Client: The target is the NifB/NifX family molybdenum-iron cluster-binding protein from Parasutterella secunda: MKIAIPIKNENIYQHFGMAAAFKIYDVVNGQVASTKVEQTNGRGHGAMLDILLAENVNCVICGGIGDGAMQALKQADIKLYAGIDGVADEAVTSLLAGNLQSNLEAACSKHQHAHHGQCQHDNCGQRGDCHCDCGK

The starting nanobody, numbered sequentially, is: QVQLVESGGGLVQAGGSLRLSCAASGSFSRILAMGWYRQAPGKQREVVATSYGRGYTYYADSVKGRFTISRDNDKNTVDLQMNNLKPEDTADYYCRALVRGYNGPVLEYWGQGTQVTVSS

Computed backbone of the complex, before any changes:
């Protein structure tokens, strides 16, 4: 099982499409067997999904995420834990212990605005009213 | 296996338009992404545009507003409408797909490429 987390330093980066790097955890028999950090390398913010799909990621832990990206992850059968804050390694530990819960309601319910502009991560920046950052 | 067949490249004058098309065929459960990359002489291959699931697309900054990607899930095709072409758009254009097979990993497939030349 592969878990991916957008990071800044050791912390979960709160804007999914703006992350410069992902930390990927390879989990075998309920334990982290290895980790690696994949840089986005200026490939553009919309290419985040490309990294996750190409790396065969099964699960994403993130903070804020826009509706378009959420639906694309769902269509790819990637499990999503959104609205998570703190240290990336600790979130993985909590997930493997069965103690991690998404806050999808907070991320999604804050954007009741009827916008065509669902947050495309490369267009949103770091705004609380931006749909791709859903209050994170 | 999956095969990608491209068409629509050629020579065009600056300011002109061109439409590229790519069709996917073969054995697969789902195509997760389809898009276009390009490589100019002496440069690295770069993403132009990619269509992910429903309504989620990515465009490189250099082509935003000029290029439009569209995907037909019934025919498993992806098209790139290129408008207001510039000499710097001259490159080999490659169709690329991320494909989920039956009981396998997501695999990356590439077309053979089609040359686009924009003359001034």
């Amino acid at each position: 099982m592969k878990i991916a987390i957008p990071i800044k330093n050791e912390n979960i980066y709160q804007h999914f499409g703006m992350a410069a790097a992902f930390k990927i955890y390879d989990v075998v028999n309920g334990q982290v067997a290895s980790t690696k950090v994949e840089q986005t390398n200026g490939r553009g913010h919309g290419a985040m999904l490309d990294i996750l799909l190409a790396e065969n990621v099964n699960c994403v832990i993130c903070g804020g995420i826009g509706d378009g990206a959420m639906q694309a992850l769902k269509q790819a059968d990637i499990k999503l834990y959104a609205g998570i804050d703190g240290v990336a390694d600790e979130a993985v530990t909590s997930l493997l212990a069965g103690n991690l819960q998404s806050n999808l309601e907070a991320a999604c319910s804050k954007h009741q605005h009827a916008h065509h502009g669902q947050c495309q991560h490369d267009n949103c920046g770091q705004r609380g009213d931006c749909h791709c950052d859903c209050g994170k | 296996q999956v095969q990608l067949v491209e068409s629509g490249g050629g020579l065009v004058q600056a300011g002109g338009s061109l439409r590229l098309s790519c069709a996917a065929s073969g054995s697969f459960s789902r195509i997760l992404a389809m898009g276009w990359y390009r490589q100019a002489p002496g440069k690295q291959r770069e993403v132009v545009a990619t269509s992910y699931g429903r309504g989620y697309t990515y465009y490189a900054d250099s082509v935003k507003g000029r290029f439009t990607i569209s995907r037909d899930n019934d025919k498993n095709t992806v098209d790139l409408q290129m408008n207001n072409l510039k000499p710097e758009d001259t490159a080999d254009y490659y169709c690329r797909a991320l494909v989920r097979g039956y009981n396998g990993p997501v695999l990356e497939y590439w077309g053979q490429g089609t040359q686009v030349t924009v003359s001034s």

Consultant: All structures and binding effects here are computed, so treat them as informed guesses rather than measurements.

Client: Is the mutant with R54W and Y58R an improvement or a regression?

Consultant: A predicted regression. In CDR2, R54 only grazes target Q75, while Y58 lies against target G46 and hydrogen-bonds to the backbone of target R43. The mutant has no reliable pose, so its contacts can't explain the result.

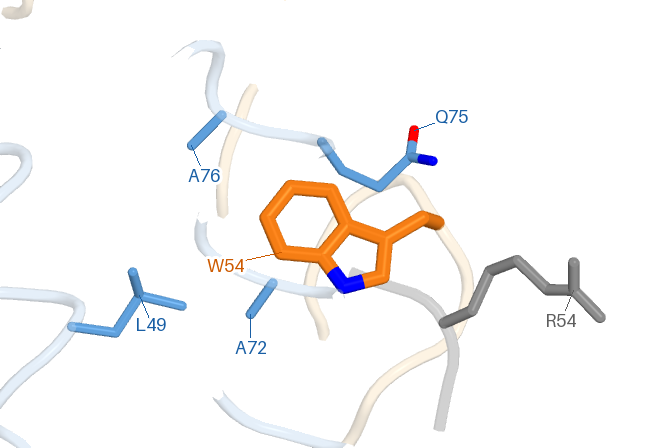
R54W near target L49, A72, Q75 and A76, with the old side chain gray, the new one orange and the target blue. In every panel, a dashed line is a polar contact in that particular model; only those that persist from model to model count as bonds in the text.

Client: What affinity change is expected from Y58M with R100A?

Consultant: A decrease. Methionine lacks Y58's ring and hydroxyl, and alanine cannot reproduce the hydrogen bond from CDR3's R100 to the backbone of target A76. Either could matter, but the pose is uncertain.

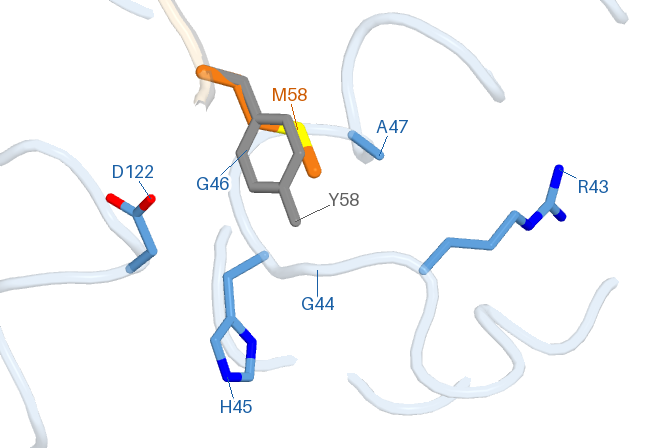
Y58M, overlaid on the template's pose, near target R43 to A47.

Client: Does L98I compromise binding?

Consultant: Yes, according to the prediction. L98 in CDR3 rests on target L53. Isoleucine branches closer to the backbone and may fit less well, though there is no dependable pose to confirm that.

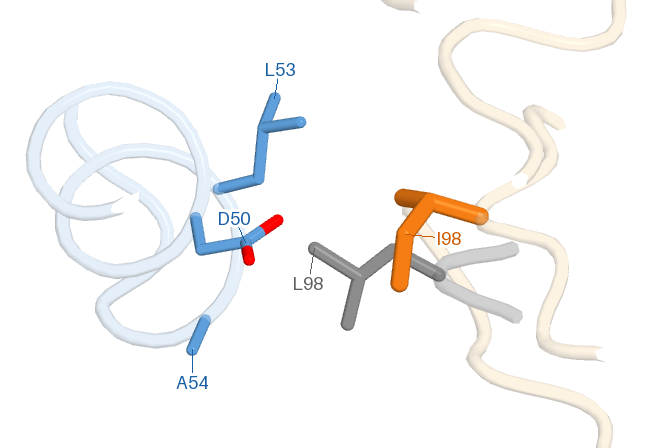
L98I beside target D50, L53 and A54.

Client: Is binding impaired by Y52N with Y56N?

Consultant: Yes, severely, in the model. In CDR2, Y52 covers target L49, D50 and L53, and Y56 covers target L49, G68 and A69. No convincing pose emerges, but small polar asparagines are probably poor substitutes for rings on this largely nonpolar surface.

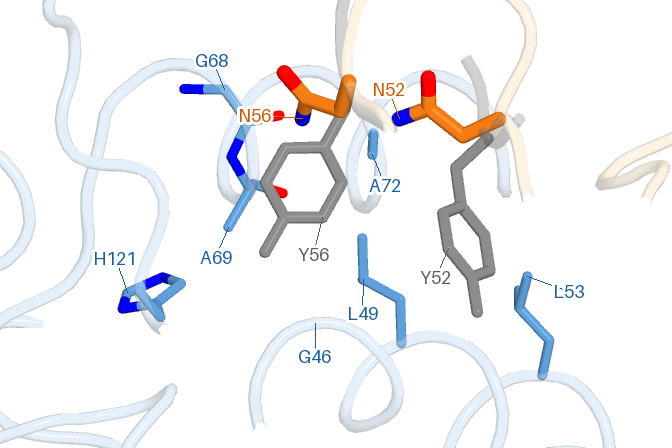
Y52N and Y56N, overlaid on the template's pose, near target L49, L53, G68 and A69.

Client: Would a mutant with G53Y and P105H lose its grip?

Consultant: Yes, its predicted grip loosens. G53 in CDR2 just brushes target Q75, as P105 in CDR3 does target N56. Added bulk might crowd either spot, but the mutant can't be placed with confidence.

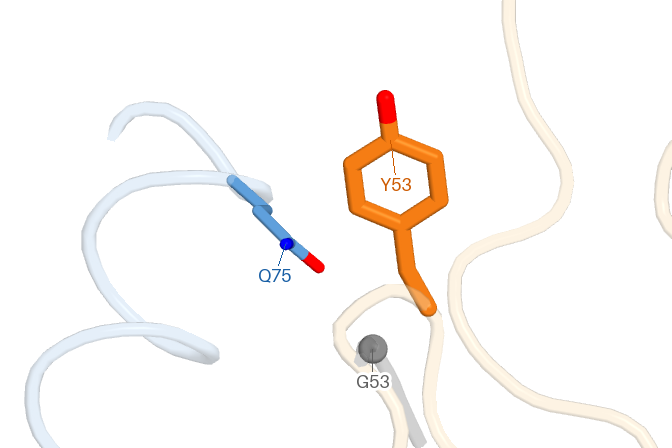
G53Y, overlaid on the template's pose, near target Q75.

Client: Would Y58I with P105L hurt the binder's hold?

Consultant: No, it is expected to improve it, and this becomes the template. I58 gives up the hydrogen bond to target R43 but sits against both H45 and G46, suggesting that packing can outweigh that bond. L105 still scarcely meets target N56, and binder L98 gains contact with target D50. Neither change can be credited alone.

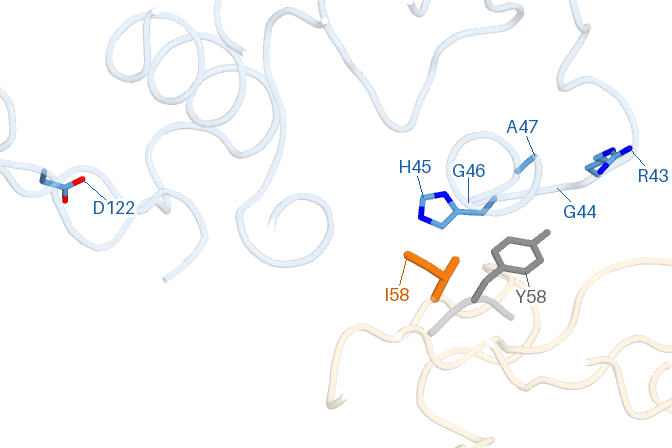
Y58I near target R43 to A47.

Client: Is N103D with V106I a step forward or back?

Consultant: Back, by the prediction. Both lie in CDR3, where position 103 has no lasting target contact either way. I106 keeps valine's packing on target L53 and its backbone hydrogen bond to target N56, but no longer packs against N56. That loss or the added charge may be responsible.

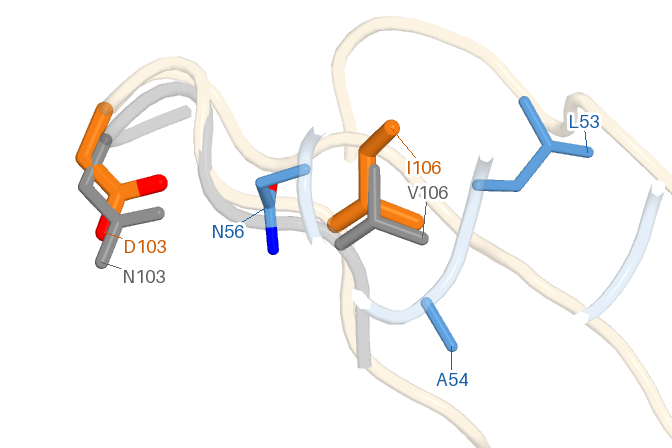
V106I and N103D, with target L53, A54 and N56.

Client: What should L107Y do to affinity?

Consultant: Nothing to speak of, as modelled. Neither leucine nor tyrosine at this CDR3 position steadily touches the target, so the template keeps L107.

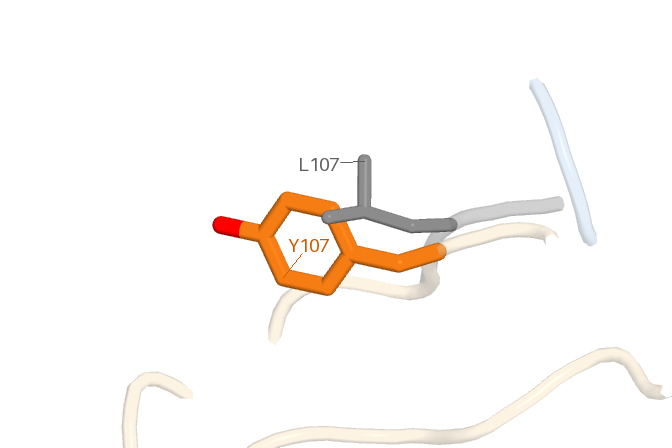
L107Y, with no target residue near enough to draw.

Client: Does R30E compromise binding?

Consultant: Yes, it is predicted to. R30 in CDR1 donates a hydrogen bond to the backbone of target Q75, which glutamate cannot do, and nearby target D77 may repel the acid. Binder Y52 also loses its packing on target D50, and binder R54 its backbone bond to Q75.

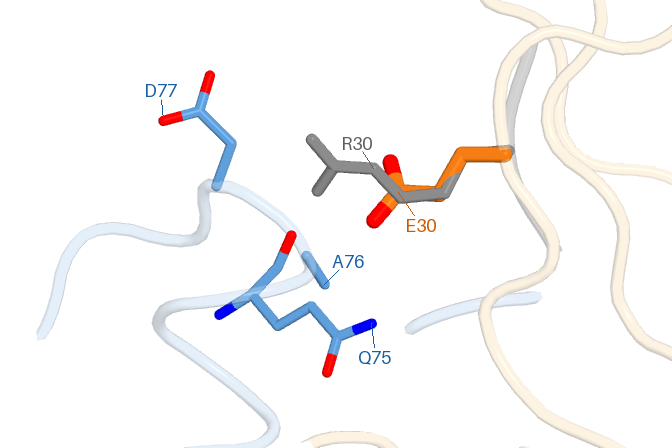
R30E near target Q75, A76 and D77.

Client: Is binding impaired by R30N with G53D?

Consultant: Yes, in the prediction. Both positions lose touch with target Q75. Binder R54 and R100 also lose their hydrogen bonds to target Q75 and A76, and binder Y56 leaves target A69. Asparagine may be too short to stand in for arginine, though the aspartate could share the blame.

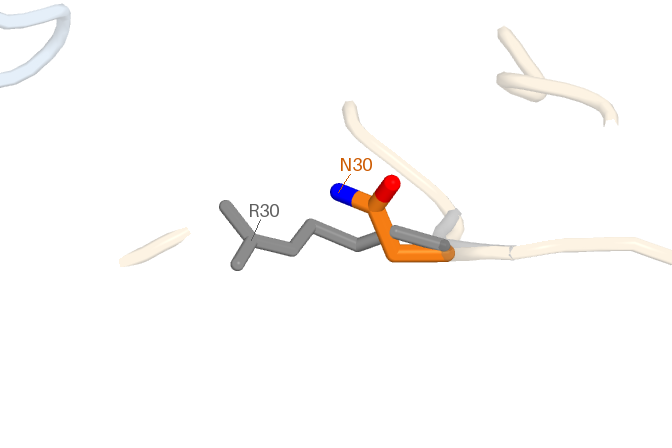
R30N, with the template overlaid on the new pose and no target residue near enough to draw.

Client: Would I58F with L98F loosen the grip?

Consultant: No, the computed grip tightens, so both enter the template. F58 stays on target G46, though it leaves H45. F98 keeps target D50 and L53 and also reaches A54. A broad ring plausibly covers this helix face better, but its effect isn't isolated.

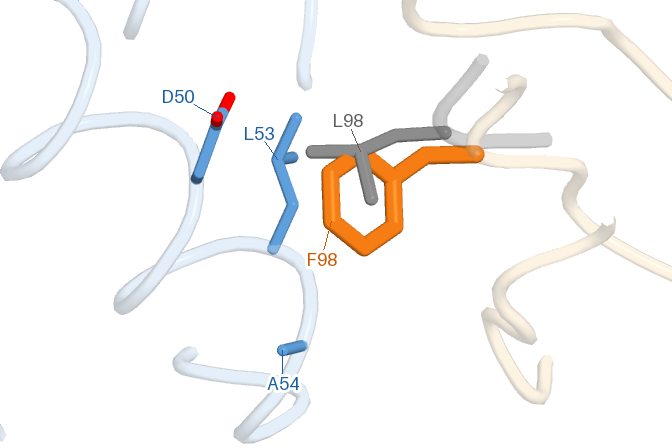
L98F beside target D50, L53 and A54.

Client: Would R96G hurt the hold on the target?

Consultant: Yes, predicted binding weakens. R96 in CDR3 forms a salt bridge with target D50, and glycine offers no replacement. Binder F58 gains target A47, but binder Y52 loses its packing and hydrogen bond at target G46. The charge pair probably helps position the neighbouring loop.

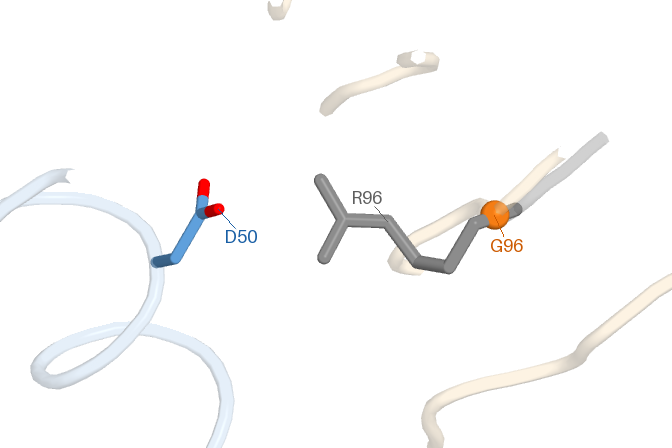
R96G near target D50.

Client: Is I31V with G53S an improvement or a regression?

Consultant: A predicted improvement, and the new template. Position 31 in CDR1 makes no steady contact before or after. S53 hydrogen-bonds to the backbone of target Q75, a natural role for a small hydroxyl side chain. Binder G55 also bonds to Q75 through its backbone, Y52 trades target G46 for A72 and Q75, and binder L32 leaves target L53. The serine is the likelier cause, though V31 may contribute.

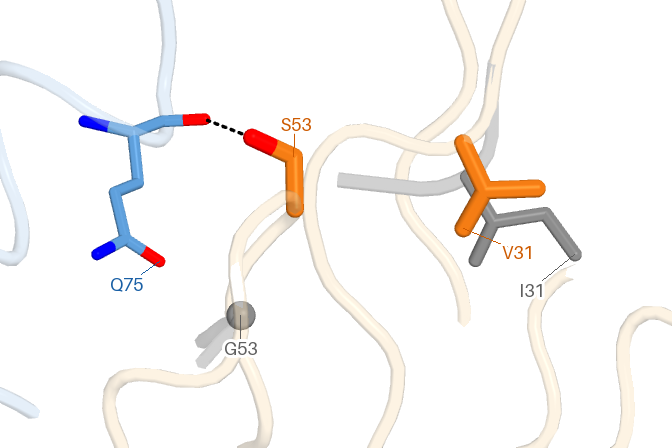
G53S and I31V, with target Q75.

Client: How is affinity expected to change with Y56L and L105F?

Consultant: It falls sharply. Binder Y56 hydrogen-bonds to target H45, packs against H45, G68, Q71 and A72, and bonds to Q75 through its backbone. Leucine keeps only the packing on H45 and G68. Binder Y52 gains hydrogen bonds to target G46 and D50, but S53 and G55 lose theirs to Q75. Position 105 remains marginal, so I suspect the missing tyrosine.

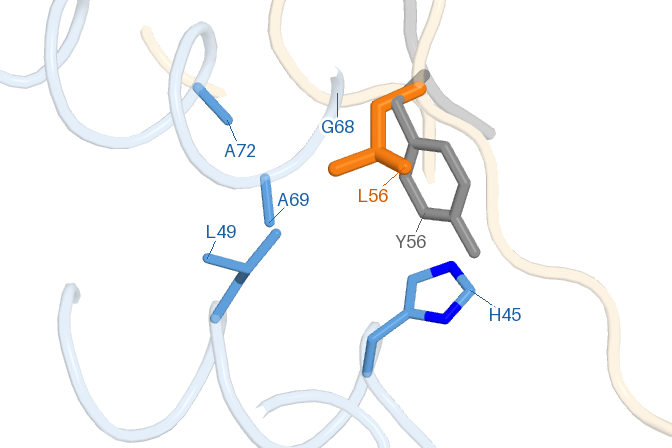
Y56L, with the template overlaid on the new pose, near target H45, G68 and A72.

Client: Does R54W with R100L compromise binding?

Consultant: Yes, heavily, in the model, and the pose shifts. W54 escapes the arginine's like-charge encounter with target K74 and packs on target L49, Q75 and A76, but loses the backbone bond to Q75. The template's R100 and R30 both form salt bridges with target D77, and both bridges vanish. Binder Y52 moves from target A72 and Q75 toward D50 and L53. The new nonpolar contacts apparently don't repay these losses.

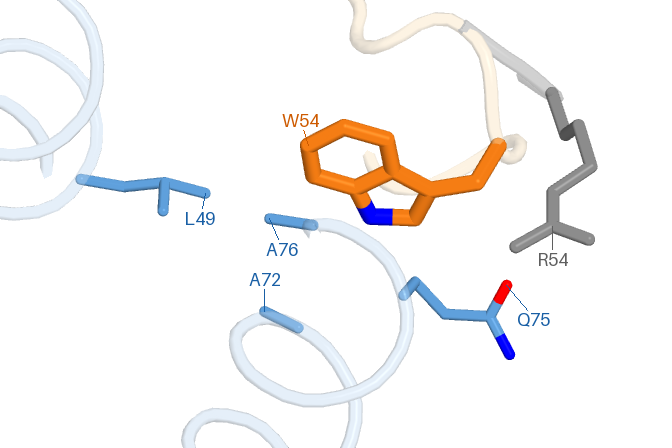
R54W, with the template overlaid on the new pose, near target L49, A72, Q75 and A76.

Client: Is binding impaired by R30G with F58T?

Consultant: Yes, the predicted loss is large. Glycine removes R30's salt bridge to target D77. In this template F58 spans target G44, H45 and G46, whereas threonine hardly reaches G46, and binder Y56 also loses its packing on H45. Glycines leave backbone exposed, which a flat ring probably covers better, but either change could dominate.

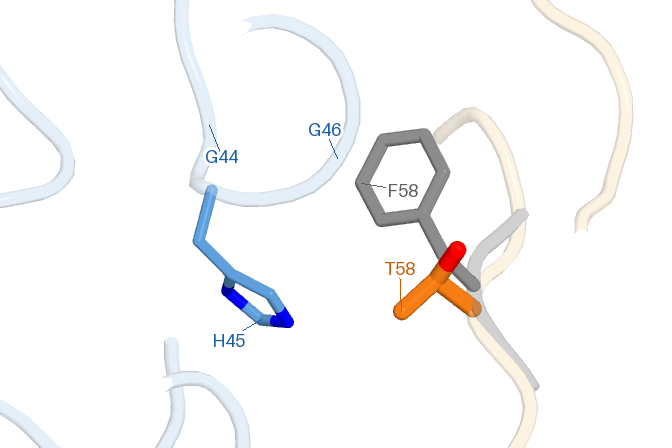
F58T beside target G44, H45 and G46.

Client: Would the M34W mutant lose its grip?

Consultant: No, it is predicted to hold tighter, and W34 is kept. Neither residue at this CDR1 position steadily touches the target. However, binder L32 regains target L53, and framework V47 meets target A47. Tryptophan may act indirectly, by reshaping the binding face.

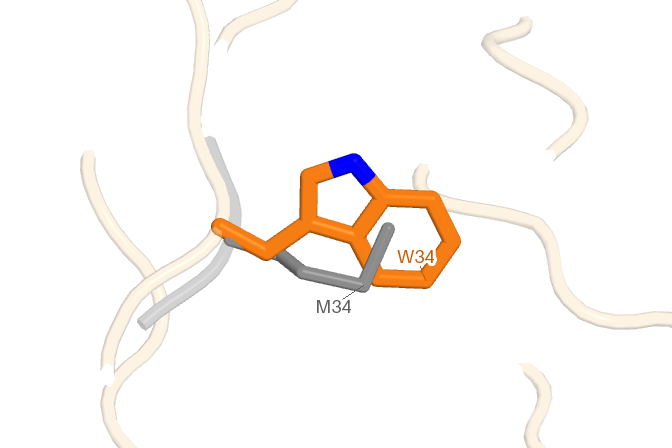
M34W, with no target residue near enough to draw.

Client: Which design is best overall?

Consultant: That last mutant, predicted to bind far better than the start and with a confidently modelled interface. It carries I31V, M34W, G53S, Y58F, L98F and P105L: QVQLVESGGGLVQAGGSLRLSCAASGSFSRVLAWGWYRQAPGKQREVVATSYSRGYTFYADSVKGRFTISRDNDKNTVDLQMNNLKPEDTADYYCRAFVRGYNGLVLEYWGQGTQVTVSS

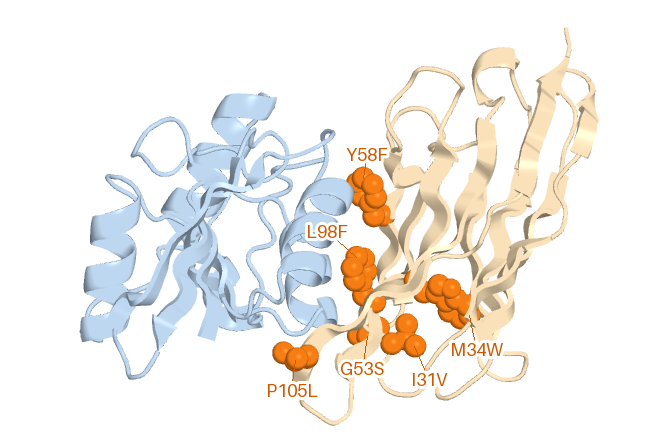
The final complex, with the target pale blue, the binder pale orange and side chains that differ from the start as orange spheres.

Client: What does this target want from a binder?

Consultant: The predictions favor aromatic cover for its helices and the adjoining glycines: binder Y52 on target L49, A72 and Q75, Y56 on H45, G68, Q71 and A72, F58 on G44 to G46, and F98 on D50, L53 and A54. Binder L32 and V106 add nonpolar packing on target L53, with W34 perhaps helping indirectly.

They also favor arginines facing the acids: binder R96 at target D50, which framework Y37 hydrogen-bonds too, and R100 at target D77. R30 is worth keeping, although it has no steady contact in the final model. Target Q75 suits a small hydroxyl at binder position 53 and backbone hydrogen bonds from 54 to 56.

They argue against isoleucine at 98, glycine at 96 and glutamate at 30. With less certainty, since these changes came in pairs, avoid shrinking the rings at 52 and 56, threonine at 58, bulk or acid at 53, and replacing R54 or R100 with nonpolar residues.